Minibinder variants against a nitroreductase family oxidoreductase

The target was a nitroreductase family deazaflavin-dependent oxidoreductase from the Terrabacteria group.

Target sequence: MRQLNRGVVGRYGRLGPPAGMVLLLTTRGRRSGLEHVTPLQYEEIDGVFYVGSARGARADWFRNLVADPHVRLQVGQRQVEAEAEPITDPRRIADFFELRLGRHPRMMRLLLRAEGLPAGFDRSDLEAFASGKAVVALRPGPAASAAGLQG

Starting binder sequence: MEELREVASKFMTKKEVKQFLKDLEEAGNPPVTYGVFKLGFALAKKNGIKDEDMKELIKIAKKYLGKLVLAAILTQFGFEEYFEEVFKPNN

Backbone model:
């Protein structure tokens, strides 16, 4: 099982994933046309949701959104329509890792160590580490991006 | 905690096990606990882990993490074939 099935999505989707940690990404399978639901850790920056792929472009969910960038997100209890921008440039990915290090230093230090980066890494090390990885920016539609106008 | 030490020892060095358990014990909230288990599964991917040990690790991790959170960790490291193990009933 390479994705969450409908029974699991129905049962655990109603409870919602923990806000601020995990979202449920729904992509359309390029070959099947069927929806695929994938749980992903995310970072929210200025209303945009960022998710990472350690396997880069090889992940099935990543390939699906490249083929059809209109995706649906569940963030907490909210359902959000979004457009996906895949990011494979190592410099942009390294910038994202540095931003996350500033926001979540303990968690990011654990993550980067877990993935083989030494404690004394420099920017060049980080860019080399980012090579072969991917990030996706998930941009909500205009109504979701304007949520602050309602409150 | 002894269950986790035993399974971690199957694919981590003694130094790695000691640090992993210390980090988990010192975790004060879900984001740090989540990060510690990411380290555990990252080491499982890096060092290799037998199927039975992975199933035991998942069984133990479910005691610390919600099922969707654990599934997100598995997705990150390419362990999606184990989603069924995450969502199956205990025992």
């Amino acid at each position: 099982m390479r994705q969450l099935n409908r029974g699991v999505v129905g049962r655990y989707g109603r409870l919602g994933p923990p806000a601020g940690m995990v979202l449920l990404l729904t992509t359309r399978g390029r070959r099947s046309g069927l929806e695929h639901v994938t749980p992903l850790q995310y970072e929210e920056i200025d209303g945009v949701f960022y998710v990472g792929s350690a396997r880069g472009a090889r992940a099935d969910w990543f390939r699906n959104l490249v083929a059809d960038p209109h995706v649906r997100l569940q963030v907490g209890q909210r359902q959000v329509e979004a457009e996906a921008e895949p990011i494979t440039d190592p410099r942009r990915i390294a910038d994202f890792f540095e931003l996350r290090l500033g926001r979540h230093p303990r968690m990011m230090r654990l993550l980067l160590r877990a993935e083989g980066l030494p404690a004394g890494f420099d920017r060049s090390d980080l860019e080399a580490f980012a090579s072969g990885k991917a990030v996706v920016a998930l941009r909500p539609g205009p109504a979701a991006s304007a949520a602050g106008l309602q409150g | 905690m002894e269950e986790l030490r035993e399974v971690a020892s199957k694919f981590m060095t003694k130094k790695e096990v000691k640090q992993f358990l210390k980090d988990l014990e010192e975790a004060g909230n879900p984001p740090v606990t989540y990060g510690v288990f990411k380290l555990g599964f990252a080491l499982a991917k890096k060092n290799g882990i037998k199927d039975e040990d992975m199933k035991e690790l998942i069984k133990i991790a479910k005691k610390y993490l919600g099922k969707l959170v654990l599934a997100a960790i598995l997705t990150q490291f390419g362990f999606e074939e184990y989603f069924e193990e995450v969502f199956k009933p205990n025992n």

All structures and binding effects were predicted rather than measured, so experiments might show otherwise.

(1) A72I/F83Y sharply decreased predicted affinity relative to the starting binder, which remained the working design. Binder Ala72, in helix 5, had sat against target Val22, Pro39 and Leu40, while Phe83, in binder helix 6, covered target Met1 through Leu4 and Pro39. The mutant could not be placed reliably on the target. A branched isoleucine may have crowded the alanine site, or the tyrosine hydroxyl may have suited its surroundings poorly.

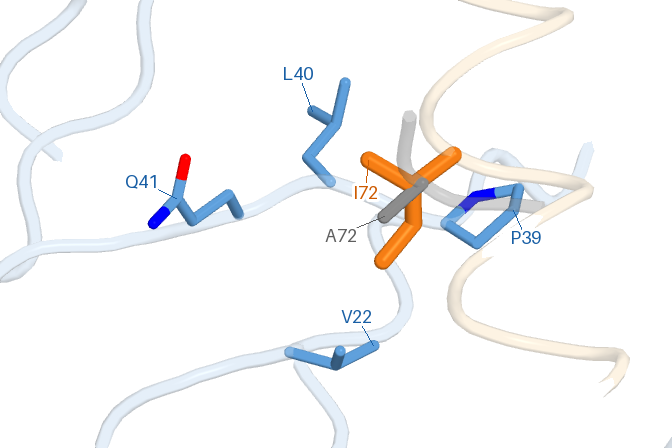
A72I beside target Val22, Pro39, Leu40 and Gln41, with the old side chain in gray, the new one in orange and target residues in blue. Throughout, dashed lines are the polar contacts of just the one model drawn; the text goes by what most predictions agree on, which may be fewer bonds.

(2) Computed binding went down with K38E/F83A. Lys38, in binder helix 3, had hydrogen-bonded to target Gln41 and lain against target Leu111. Glutamate shortened this side chain and reversed its charge, while alanine removed the ring that had covered the target's N-terminal residues. Either loss could have mattered, but there was no dependable model of the complex to examine.

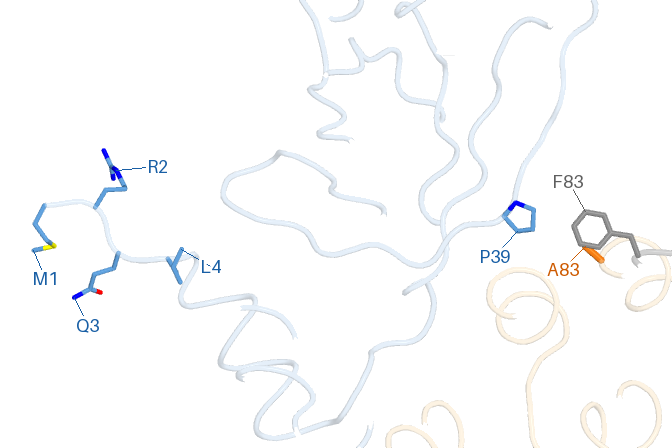
F83A with target Met1, Arg2, Gln3, Leu4 and Pro39.

(3) The single mutation A42P was expected to reduce affinity. Binder Ala42 had rested against target Ala114, and the mutant's binding geometry was uncertain. Proline lacks the backbone amide hydrogen needed within a helix, so it probably distorted helix 3 where it met the target.

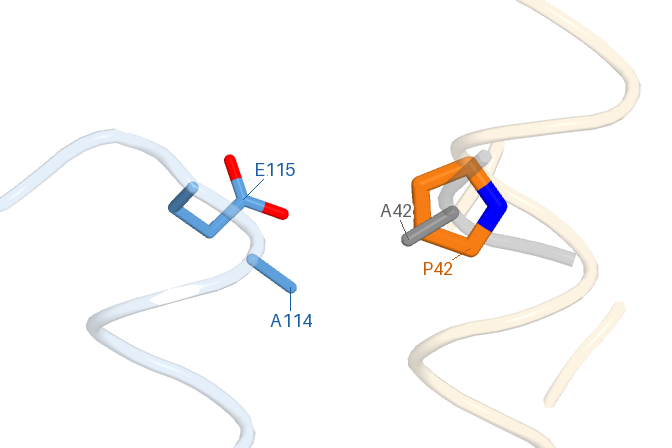
A42P near target Ala114 and Glu115.

(4) A71L/A72L caused a large decrease in predicted affinity. Binder Ala71 had only grazed target Pro39, whereas its neighbor Ala72 fitted against target Val22, Pro39 and Leu40. No convincing complex emerged with the two leucines. Together with design 1, this suggested little spare room at position 72, although neither design changed it alone.

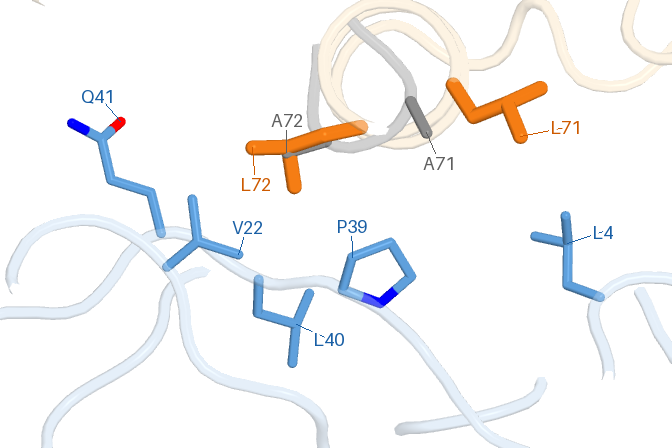
A71L and A72L with target Leu4, Val22, Pro39, Leu40 and Gln41.

(5) Predicted affinity increased with P31Y. In binder helix 3, Pro31 had scarcely reached target Met21 and Met107. Tyrosine packed against both methionines and target His104, and hydrogen-bonded to the backbone of target Gly20. Aromatic rings pair well with methionine, and this added packing plausibly outweighed the contacts that binder Gln76 and Phe77 lost with target Glu115. The variant became the working design.

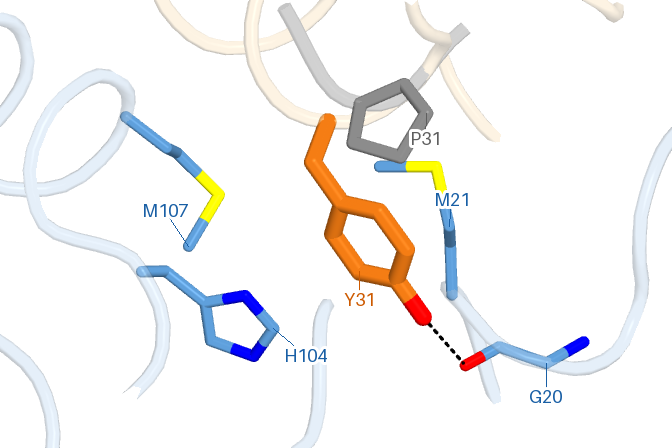
P31Y among target Gly20, Met21, His104 and Met107.

(6) Adding D23L/G66Y lowered computed binding. In binder helix 2, Asp23 had lain at the fringe of target Leu110 and Arg113, and leucine now packed against Leu110. Binder loop residue Gly66 had no lasting contact, whereas tyrosine reached target Pro17 and Pro18. These gains did not explain the result. Losing a negative charge near the arginine, or glycine's backbone freedom, may have cost more.

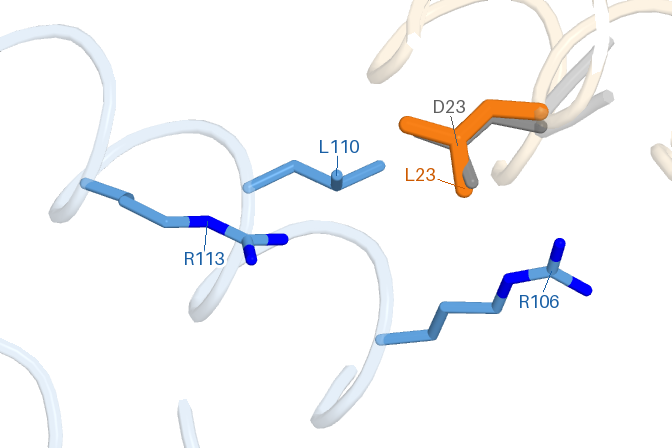
D23L beside target Arg106, Leu110 and Arg113.

(7) Q19W/F83M was expected to reduce affinity greatly. Gln19, in binder helix 2, had only brushed target Arg113, and tryptophan found no stable partner. Methionine kept none of the packing of binder Phe83 against target Arg2, Gln3, Leu4 and Pro39. A flexible chain appeared to be a poor substitute for the flat ring, though the tryptophan may also have contributed.

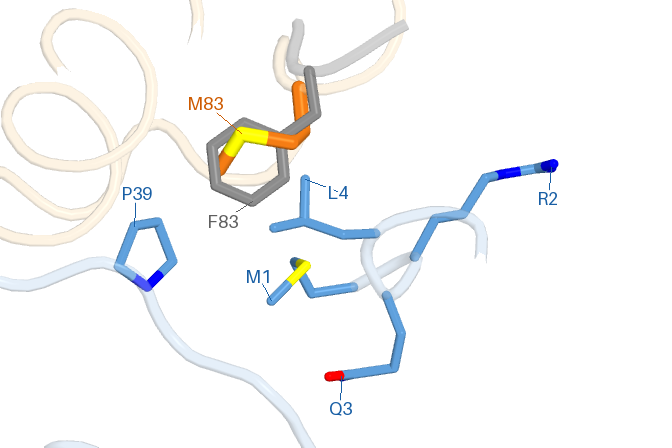
F83M with target Met1 through Leu4 and Pro39.

(8) With A27T/Y34T, predicted affinity decreased. The backbone hydrogen bond between binder Ala27 and target Arg106 disappeared. Binder Tyr34 had spanned target Met21, Gln41, Met107 and Leu111 from helix 3, but the short threonine hardly reached the first two. Helix 5 also lost contacts with target Tyr12 and Pro39. A hydrogen bond gained between binder Lys38 and target Gln41 apparently did not compensate.

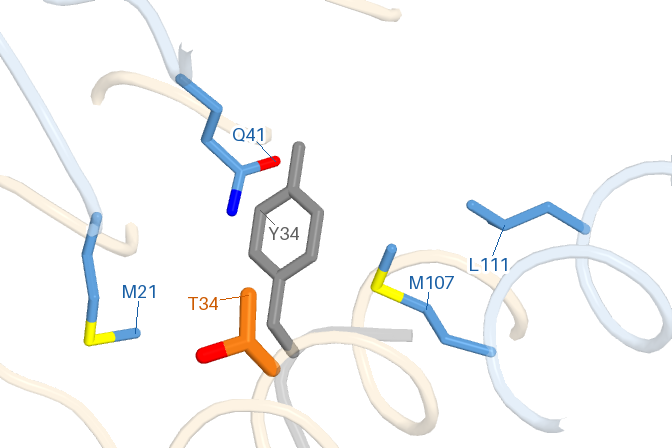
Y34T with target Met21, Gln41, Met107 and Leu111.

(9) Computed binding fell for L39I/Q76R. At binder position 39 in helix 3, isoleucine kept leucine's contact with target Ala114 but exchanged target Arg113 for Leu110. Gln76, in binder helix 5, had hydrogen-bonded to the backbone of target Gly52 and Ala54, and arginine instead formed a salt bridge with target Glu115. The neutral amide's backbone bonds may have been worth more than this charge pair, although the two mutations were not separated.

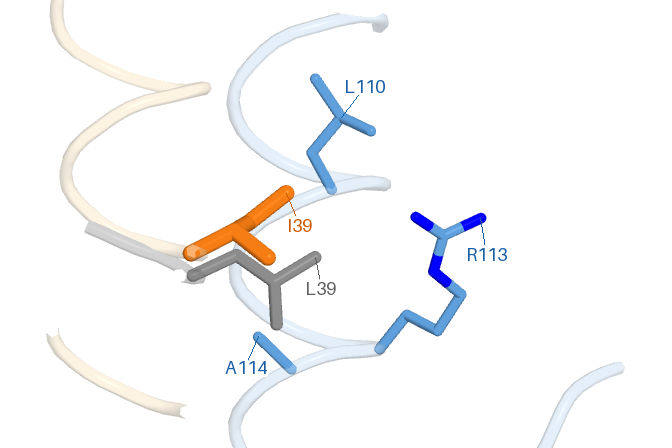
L39I near target Leu110, Arg113 and Ala114.

(10) Y31P/L68I decreased predicted affinity. Restoring proline at binder position 31 left only target Met107 in contact, giving up Gly20, Met21 and His104. In binder helix 5, Ile68 kept leucine's contact with target Tyr12 and added Pro18, Val22 and Leu24, while binder Lys67 lost its packing against that tyrosine. Given design 5, the removal of Tyr31 was the likelier cause.

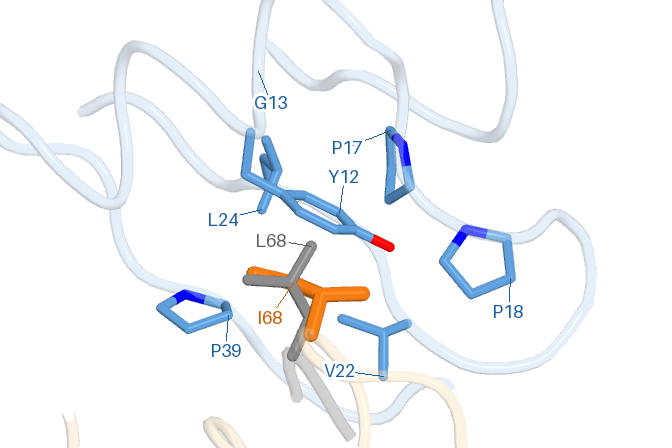
L68I with target residues including Tyr12, Pro18, Val22 and Leu24.

(11) Computed binding dropped steeply with Y31G/A72I, and no trustworthy bound arrangement was found. Glycine removed the binder ring that had engaged target Met21, His104 and Met107, and it also tends to destabilize helices. Isoleucine again added bulk at the position facing target Val22, Pro39 and Leu40. The design probably weakened both main contact helices at once.

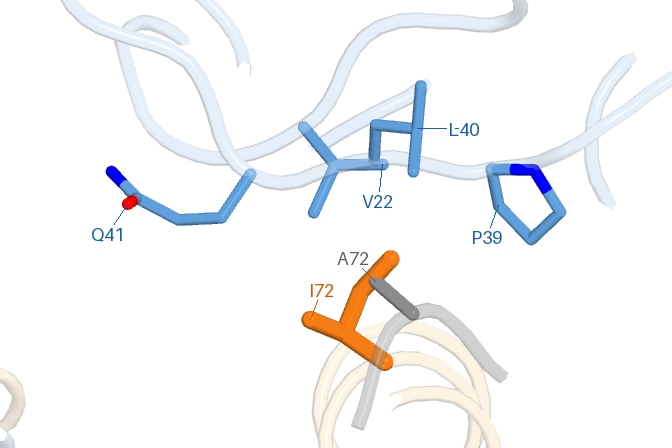
A72I with target Val22, Pro39, Leu40 and Gln41.

(12) L39Y/A71I was expected to reduce affinity. Neither larger side chain found new partners: binder Tyr39 still met target Arg113 and Ala114, and binder Ile71 still met target Pro39. Elsewhere, binder Leu68 gained target Pro18, and binder Glu84 formed a salt bridge with target Arg11. Binder Phe83 traded target Arg2 and Gln3 for Val8, and binder Lys67 lost target Tyr12. These mixed changes gave no clear explanation.

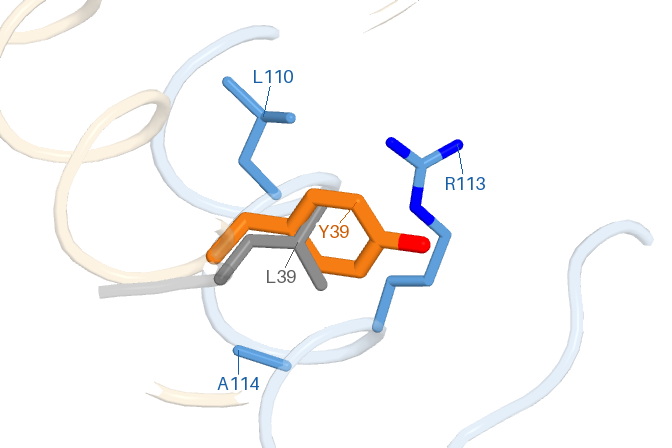
L39Y beside target Leu110, Arg113 and Ala114.

(13) Predicted affinity went down with G35V/Q76F. Valine turned the marginal contacts of binder Gly35 into packing against target Met107 and Leu111, but nearby binder Tyr31, Val32 and Tyr34 lost target His104, Arg106 and Met107, respectively. Binder Phe76 lay against target Gly52, Ser53, Ala54 and Glu115 without glutamine's hydrogen bonds. Valine may have wedged helix 3 outward, while phenylalanine may have covered polar groups that it could not satisfy.

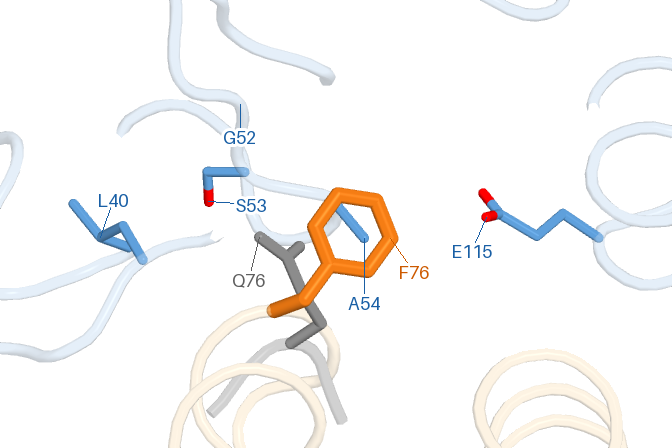
Q76F with target Leu40, Gly52, Ser53, Ala54 and Glu115.

(14) G66P/F77H produced a large increase in predicted affinity. Neither original binder residue had held a steady contact. Pro66 likewise made none, and His77, in helix 5, only skimmed target Arg55. Binder Leu68 and Gln76 gained packing against target Pro18 and Ala54, while binder Lys67 and Phe83 lost target Tyr12 and Arg2. The contacts did not account for so large an effect. Proline may have stiffened the loop before helix 5, or histidine may have suited a polar edge better than phenylalanine. Both mutations joined P31Y in the working design.

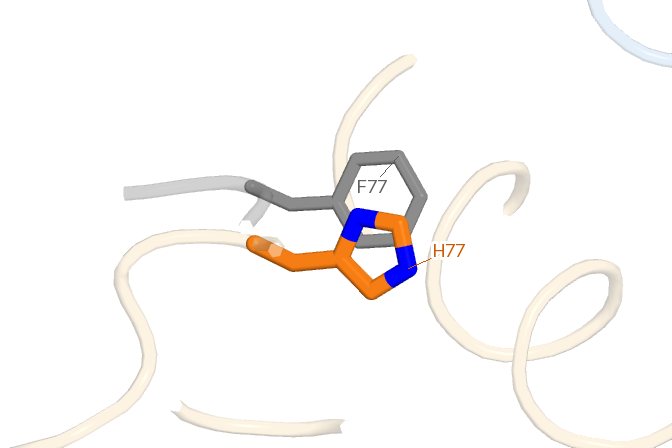
F77H, with no target residue close enough to be drawn.

(15) Y31P/Q76K sent computed binding far down. Proline lost the packing of binder Tyr31 against target Met21, His104 and Met107. Binder Lys76 gave up the hydrogen bonds to target Gly52 and Ala54 and brought a positive charge near target Arg100. The binder shifted, gaining contacts with target Gln41, Leu110 and Ala114 but losing others with Arg106 and Met107. Lost anchoring and charge repulsion probably acted together.

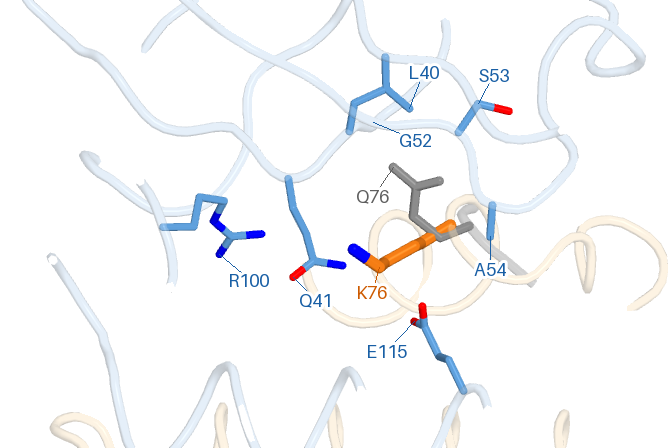
Q76K with target residues including Gly52, Ala54, Arg100 and Glu115.

(16) K38Y/E84R was expected to enhance affinity. Binder Lys38 had packed against target Leu111, and tyrosine kept that contact, added target Ala114 and hydrogen-bonded to target Glu115. Binder position 84, in helix 6, had no persistent contact before or after. Tyr38 was therefore the more plausible contributor, though it was not tested alone. Binder Lys45 also came near target Arg55, a possibly unfavorable pairing of like charges. Both mutations were kept.

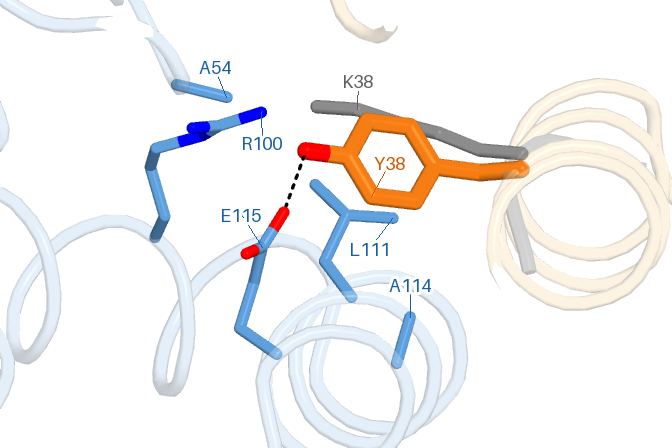
K38Y with target Ala54, Arg100, Leu111, Ala114 and Glu115.

Design 16, carrying P31Y/K38Y/G66P/F77H/E84R, ranked best overall. Its interface was modelled with confidence, and its predicted affinity was far above that of the starting binder.

Final binder sequence: MEELREVASKFMTKKEVKQFLKDLEEAGNPYVTYGVFYLGFALAKKNGIKDEDMKELIKIAKKYLPKLVLAAILTQHGFEEYFREVFKPNN

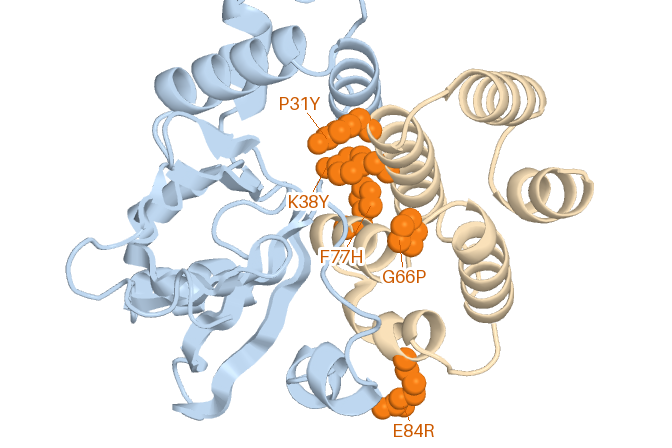
The final complex, with the target in pale blue, the binder in pale orange and side chains that differ from the start as orange spheres.

The predictions favored an interface carried mainly by binder helices 3 and 5. On helix 3, tyrosines at positions 31, 34 and 38 covered the largely hydrophobic surface formed by target Met21, Met107, Leu111 and Ala114, with the last also bonding to target Glu115. The evidence was strongest for Tyr31, which was tested alone. Leucine at binder position 39 and small residues at 35 and 42 completed this face.

On helix 5, the predictions favored a small Ala72 against target Val22, Pro39 and Leu40, and a neutral Gln76 that could hydrogen-bond to the target backbone. Binder Pro66 and His77 were favored as a pair despite little direct contact. Around this core, binder Asp23 and Glu80 formed salt bridges with target Arg113 and Arg55, and binder Phe87 covered target Val8 and Tyr12.

The disfavored designs included those with proline at binder position 31 or 42, a short side chain at 34, added bulk at 71 or 72, or a positive or aromatic residue at 76. Every replacement of binder Phe83 also accompanied lower predicted affinity, although that residue was not among the final contacts. Most of these preferences came from paired mutations and so remained inferences.